# Mutating a nanobody against a DprA winged helix domain

An arginine on a helix supplies the positive charge in a site otherwise made largely of alanines, glutamines and an aspartate. The site belongs to the target, a Streptomyces DprA winged helix domain-containing protein, possibly represented here by a single domain. All structures and binding changes come from computer prediction, not laboratory measurement.

Target sequence: MGGRAVMLIPHRTSGVEESTLPPDHQRILAAVRQAAGPVMARQVGDALGIDVSVRAKLEPLRGRVVRLVDRGWLRKLPDGRFTTCL

Starting nanobody: QVQLVESGGGSVQAGGSLRLSCAASGNTDSLKKMGWFRQGPGKEREGVASINTRDGFAYYTDSVKGRFTISQDNAKNTIYLQMNSLKPEDTAMYFCAGVTKPGFFGLRVPKDAYWGRGTQVTVSS

Folding the sequences together gives this model.
Amino acid sequence: MGGRAVMLIPHRTSGVEESTLPPDHQRILAAVRQAAGPVMARQVGDALGIDVSVRAKLEPLRGRVVRLVDRGWLRKLPDGRFTTCL
Amino acid sequence: QVQLVESGGGSVQAGGSLRLSCAASGNTDSLKKMGWFRQGPGKEREGVASINTRDGFAYYTDSVKGRFTISQDNAKNTIYLQMNSLKPEDTAMYFCAGVTKPGFFGLRVPKDAYWGRGTQVTVSS
């Protein structure tokens, strides 16, 4: 846990609030929550103002989304789209 | 170079409905995203709903999700905001915004946008 750019993402459990996440991850959760339906990672990038045509910008975003799913903050649907956990 | 004109505002009792329209003119082919923003008395302007004009995908702020619907017609020159189950807290000046660049950050107030003059919505209890 050295630099500001790489931070641990806590598992979503009772008593762990979204506000404890790094700002970039909080913005991802907000974008997914505000979407009218389940979203692909590049749609999250569009909502955040990331130039999703640039691989170097899109891939870190995808990594953050995967980590949020792994830690229980997002759910990945069978079709590969993401949505919030209820 | 792009002009946005809102219409459809007015006064309504709580629980009522209104439909806002925003007609774009000028160099409208350059618009990538459009959205609705609002500003209540003494408050900062906040995002309400936005739509990607290419694929029609929409975003809503939490306080209006399930009550408001953003839509566009086939020409992509006009967007609408159907506002149902209106509450007094929805009282505000509603502004249409159009963005020609990537970076219309969902519901964040865009830095480089075209803005309409706004249309007033007043919801009484």

Numbering runs sequentially along each chain, without an antibody scheme. In the binder's CDR2 loop, Phe57, Ala58 and Tyr59 lie against the target around its Ala36. Framework residues Tyr60 and Lys65 hydrogen-bond to the target backbone, Asp62 forms a salt bridge with that arginine, target Arg33, and CDR3 reaches target Gln34 and Ala47. Each mutant is made from the baseline, the best binder so far.

## Phe57 to Asp, Tyr59 to Glu, Phe105 to Met

Phe57 rests on target Ala35, Gly37 and Val39. Tyr59 covers target Gln34, Ala35 and Ala47 and hydrogen-bonds to the Gln43 backbone, while Phe105 grazes target Ala47 and Gly49.

If the binder undergoes these mutations, the complex is predicted to form far less readily. No reliable binding arrangement emerges, plausibly because carboxylates suit this largely nonpolar patch poorly.

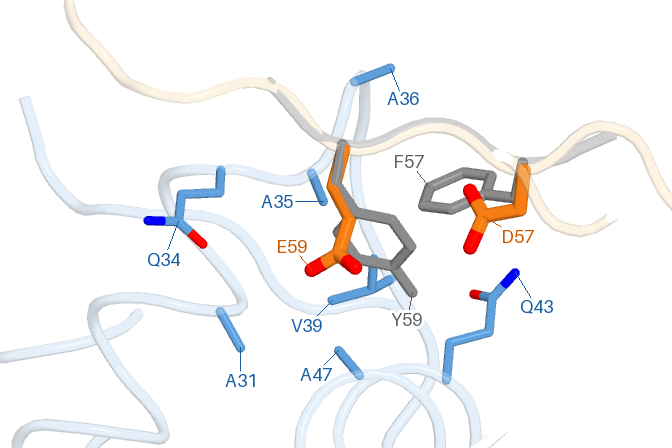
Phe57 to Asp and Tyr59 to Glu are overlaid on the earlier pose near target Gln34, Ala35 and Val39, with old side chains gray, new ones orange and target residues blue. Here and below, any dashes link polar atoms that lie close in one sampled model; some don't hold up in repeat predictions, and the text doesn't count them.

## Asp55 to Thr, Phe57 to Trp, Ala58 to Leu

Asp55 brushes target Gln43, Phe57 covers the patch around target Val39, and Ala58 pairs backbones with target Ala36.

Compared with the baseline, these mutations produce roughly equivalent predicted binding and are not kept. Thr55 makes no lasting contact, Trp57 moves onto target Arg42, Gln43 and Asp46, and Leu58 adds packing against target Ala36. Gains may offset the contacts given up.

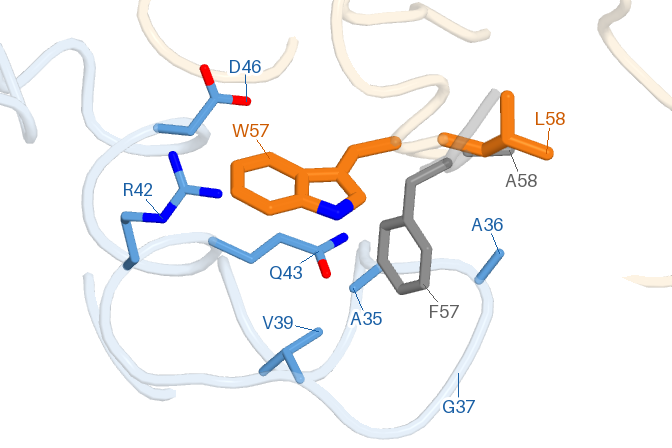
Phe57 to Trp and Ala58 to Leu appear with target Ala36, Val39, Arg42, Gln43 and Asp46.

## Phe57 to Leu

Here only the ring lying on target Ala35, Gly37 and Val39 is replaced. Assessed against the target, the mutant shows a predicted gain in affinity and becomes the baseline. Leu57 nestles against target Val39 and Gln43, where a smaller, branched hydrophobe may fit better than a ring.

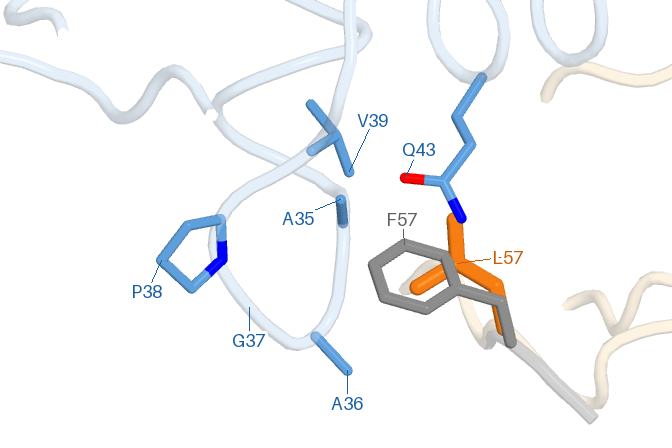
Phe57 to Leu is shown beside target Ala35, Gly37, Val39 and Gln43.

## Asp55 to His, Phe104 to Arg, Phe105 to Tyr

All three original residues touch the target lightly: Asp55 at Gln43, Phe104 at Leu48 and Gly49, and Phe105 at Asp46, Ala47 and Gly49.

When these mutations are tried, modelled binding drops sharply. His55 has no stable partner, and Arg104 and Tyr105 only skim the target around Asp46. Such faint contacts do not explain the loss.

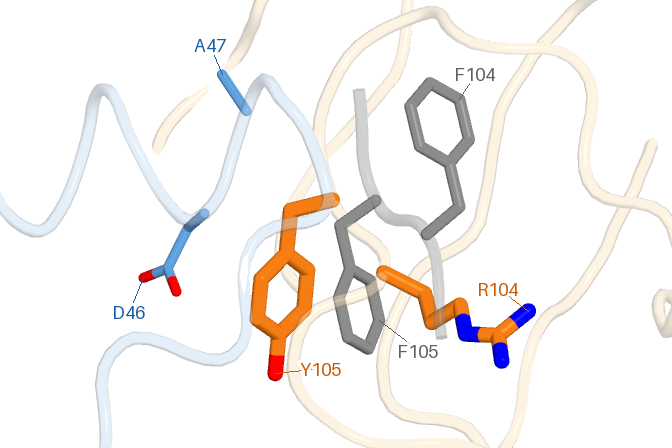
Phe104 to Arg and Phe105 to Tyr appear near target Asp46 and Ala47, with the old binder overlaid on the new pose.

## Leu57 to Met, Ala58 to Phe, Tyr59 to Asn

Leu57 meets target Val39 and Gln43, Ala58 bonds to target Ala36, and Tyr59 spans target Gln34, Ala35 and Ala47.

This mutant probably binds far worse, according to the prediction, and cannot be placed with confidence. Short, polar Asn59 may fail to replace the ring's packing, although its effect is not isolated.

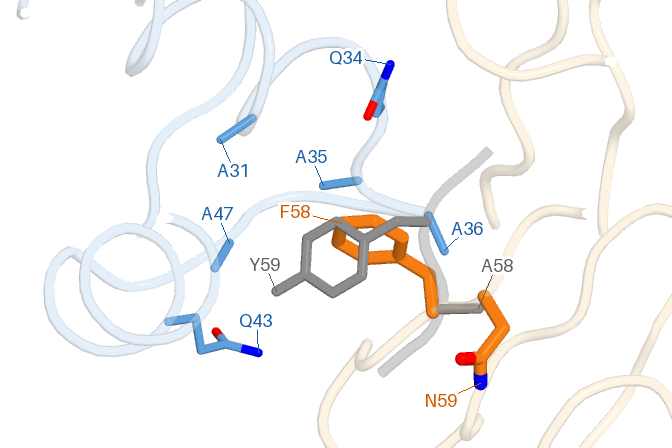
Ala58 to Phe and Tyr59 to Asn are shown with target Gln34, Ala35, Ala36 and Ala47.

## Leu57 to Tyr, Phe104 to Leu, Phe105 to Leu

Leu57 sits on target Val39 and Gln43, while both phenylalanines skim the area around target Gly49.

With these mutations, the complex is expected to form less readily. Tyr57 lies against target Gly37 and Val39 and hydrogen-bonds to the backbone of Gly37 and Pro38; the new leucines touch little. Restoring a ring at 57 may undo leucine's advantage despite the added bonds.

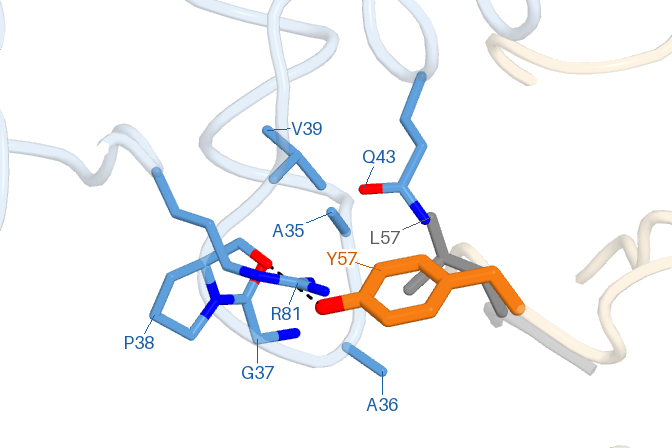
Leu57 to Tyr appears beside target Gly37, Pro38, Val39 and Gln43.

## Tyr59 to Met

Tyr59 provides both packing and a hydrogen bond to the backbone of target Gln43. The methionine mutant is predicted to bind about equally, so tyrosine stays. Met59 contacts target Ala31, Gln34 and Ala47, suggesting that nonpolar bulk matters more here than the hydroxyl.

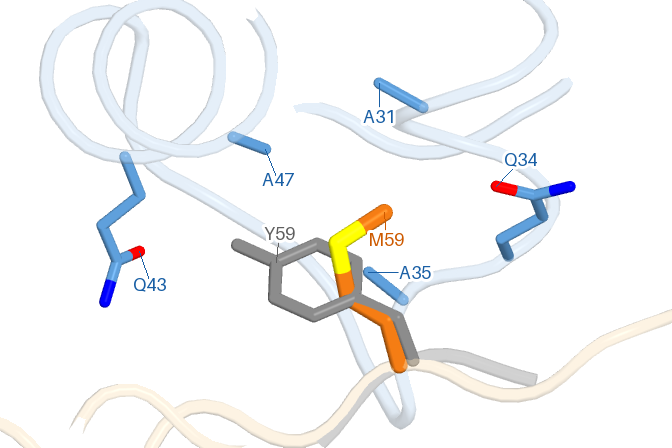
Tyr59 to Met is shown among target Ala31, Gln34, Gln43 and Ala47.

## Asn52 to Gly, Ala58 to Met, Phe104 to Ser

Asn52 hydrogen-bonds to target Asp46, Ala58 pairs with target Ala36, and Phe104 grazes target Leu48 and Gly49.

Relative to the baseline, the mutations produce tighter predicted binding, and all three are carried forward. Gly52 gives up its contact, but Met58 adds packing to its backbone bond, Ser104 meets target Asp46, and binder Arg108 settles against target Leu48. The added packing may be responsible, though no single mutation can be credited.

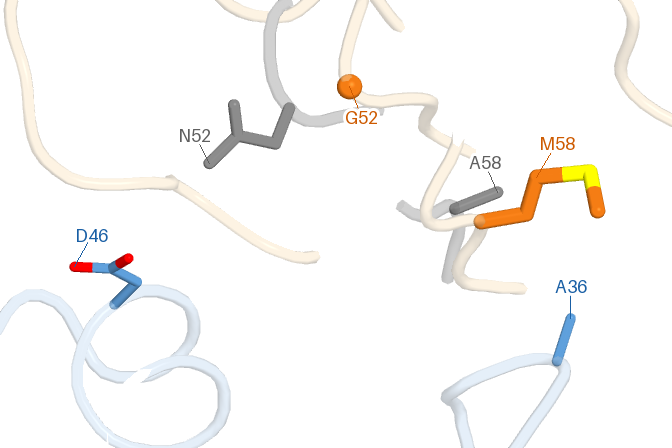
Ala58 to Met and Asn52 to Gly appear with target Ala36 and Asp46.

## Thr53 to Arg

Thr53 has no persistent contact with the target. The mutant shows essentially no change in computed affinity and is set aside. Arg53 also finds no partner, so this position probably lies outside the interface.

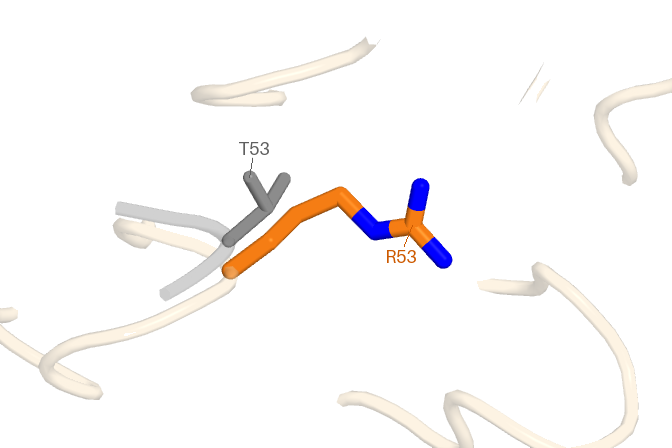
Thr53 to Arg is shown with no target residue near enough to draw.

## Gly106 to Gln

Gly106 lightly touches target Ala47. With glutamine in its place, modelled binding falls steeply. Gln106 presses against that alanine, but binder Leu57 loses target Val39 and binder Arg108 loses its packing on target Leu48. A side chain here may reshape the loop at the expense of contacts elsewhere.

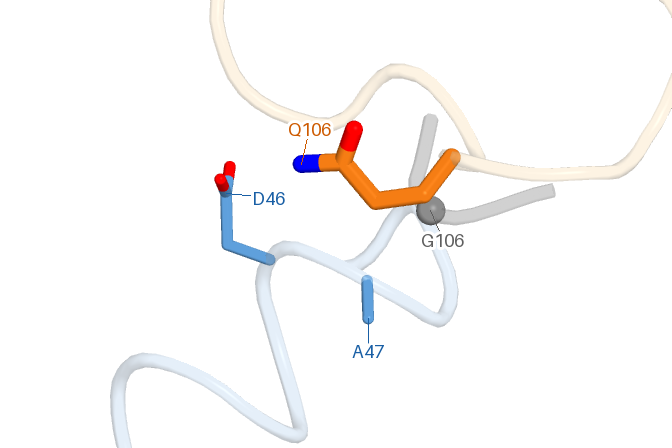
Gly106 to Gln appears beside target Asp46 and Ala47.

## Met58 to Asn, Tyr59 to Asn, Arg108 to Trp

Met58 and Tyr59 cover target Gln34 through Ala36, while Arg108 lies against target Leu48 and bonds to its backbone.

This mutant is expected to bind much worse, and its placement is uncertain. The two asparagines plausibly strip nonpolar surface from CDR2, though tryptophan may also contribute.

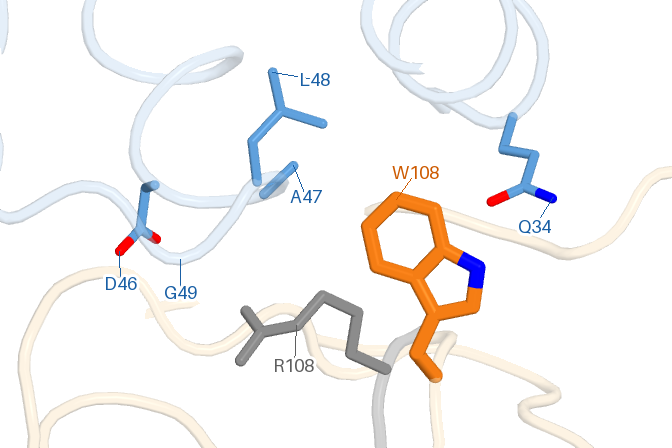
Arg108 to Trp is shown near target Asp46, Ala47, Leu48 and Gly49.

## Leu57 to Arg, Ser104 to Pro, Gly106 to Gln

Leu57 contacts target Val39 and Gln43, Ser104 meets target Asp46, and Gly106 brushes target Ala47.

If all three change, the complex is predicted to form far less readily. No dependable arrangement is found. Gln106 is damaging alone, so it could account for the loss without the other two.

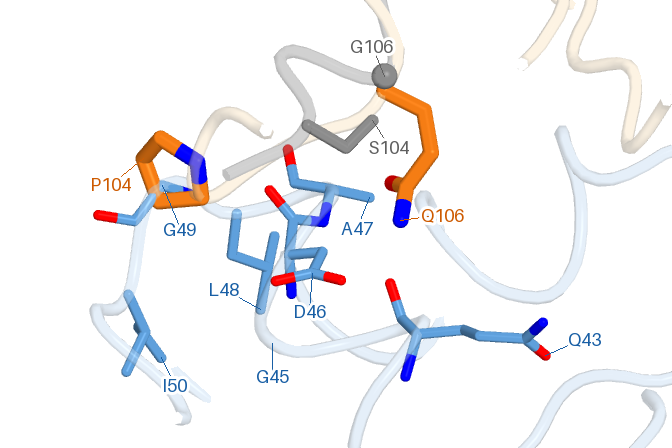
Ser104 to Pro and Gly106 to Gln are overlaid on the earlier pose near target Asp46, Ala47 and Gly49.

## Gly103 to Phe, Gly106 to Phe, Arg108 to Thr

The glycines graze target Asp46 and Ala47, respectively, and Arg108 holds target Leu48.

Against the baseline, these mutations give much looser predicted binding. The binder shifts, both rings make only glancing contacts, Thr108 disengages, and binder Leu107 leaves target Gln34. The loop may need glycine's small size or backbone freedom.

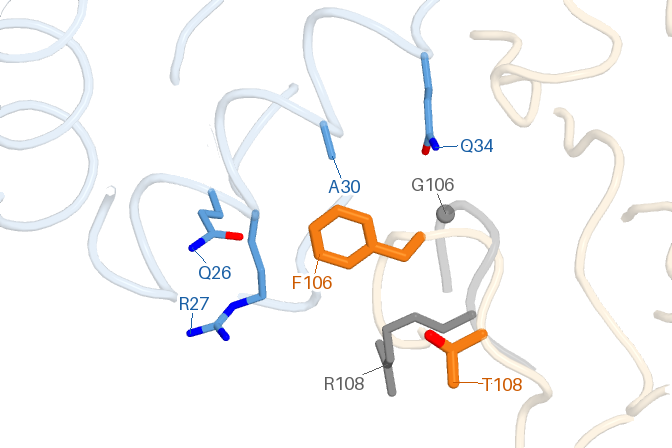
Gly106 to Phe and Arg108 to Thr appear near target Arg27 and Gln34, with the old binder overlaid on the new pose.

## Met58 to Asp, Ser104 to Tyr, Gly106 to Ile

Met58 rests on target Ala36 and Ser104 on target Asp46, while Gly106 skims target Ala47.

The mutant registers a loss in predicted affinity. Asp58 keeps only the backbone bond, Tyr104 and Ile106 touch little or nothing, and binder Asp55 approaches the similarly charged target Asp46. Packing at target Val39 and Leu48 disappears, as with Gln106, again implicating the glycine's replacement.

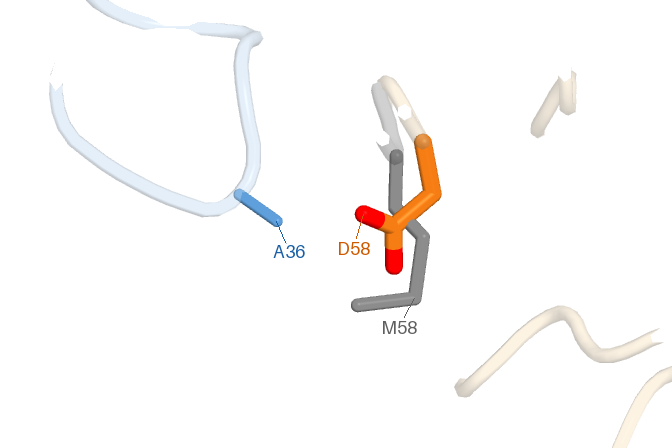
Met58 to Asp is shown with target Ala36.

## Arg108 to Glu

This mutation reverses the charge of the residue holding target Leu48. When it is tried, modelled binding rises, making this the baseline. Glu108 forms a salt bridge with target Arg27, and binder Gly106 pairs backbones with target Ala47. The complementary charge likely helps repay the lost contacts.

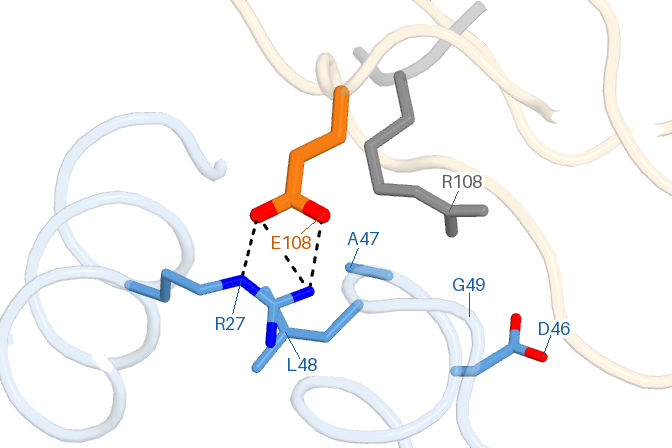
Arg108 to Glu appears with target Arg27, Ala47 and Leu48.

## Lys33 to Asn, Gly52 to Asn, Glu108 to Arg

Binder Lys33 grazes target Asp46, Gly52 has no regular partner, and Glu108 pairs with target Arg27.

This mutant probably binds better, by the computed comparison, and is kept. Neither asparagine makes lasting contact. Arg108 hydrogen-bonds to the backbone of target Asp46 and Ala47 and lies across Leu48 and Gly49. Since glutamate wins when position 108 changes alone, arginine's value may depend on the accompanying mutations, though the contacts do not show how.

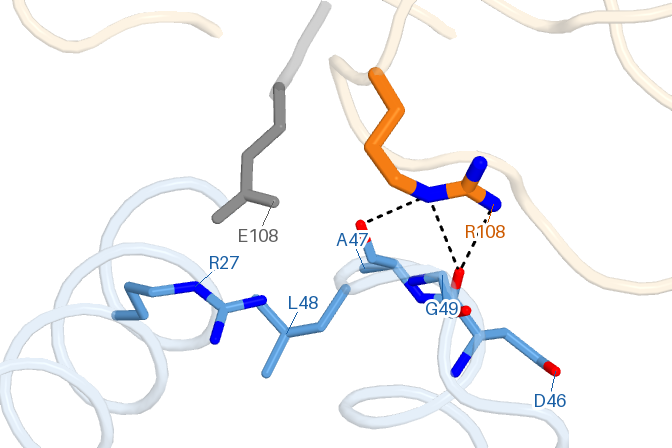
Glu108 to Arg is shown with target Arg27 and Asp46 through Gly49.

## What the target wants from a binder

The best design overall is this last mutant: QVQLVESGGGSVQAGGSLRLSCAASGNTDSLKNMGWFRQGPGKEREGVASINTRDGLMYYTDSVKGRFTISQDNAKNTIYLQMNSLKPEDTAMYFCAGVTKPGSFGLRVPKDAYWGRGTQVTVSS

It is predicted to bind far better than the starting nanobody and carries Lys33 to Asn, Phe57 to Leu, Ala58 to Met and Phe104 to Ser.

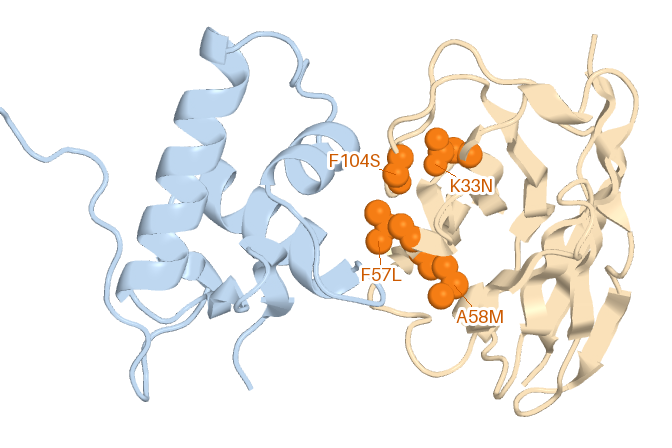
The whole final complex shows the target in pale blue, the binder in pale orange and side chains differing from the start as orange spheres.

The predictions favor a nonpolar CDR2 face: leucine at 57 against target Val39 and Gln43, a side chain such as methionine at 58 over target Ala36, and tyrosine or methionine at 59 against target Gln34 and Ala47. Binder Tyr60, Asp62, Lys65 and Leu107 hold target Arg33 through Ala36, although no mutation tests them.

In CDR3, the predictions favor glycine at 106 and accommodate serine at 104. Depending on context, position 108 can use glutamate to reach target Arg27 or arginine to grip the target backbone. They disfavor bulk at 106 and, on the weaker evidence of combined mutations, charged or short polar side chains at 57 through 59.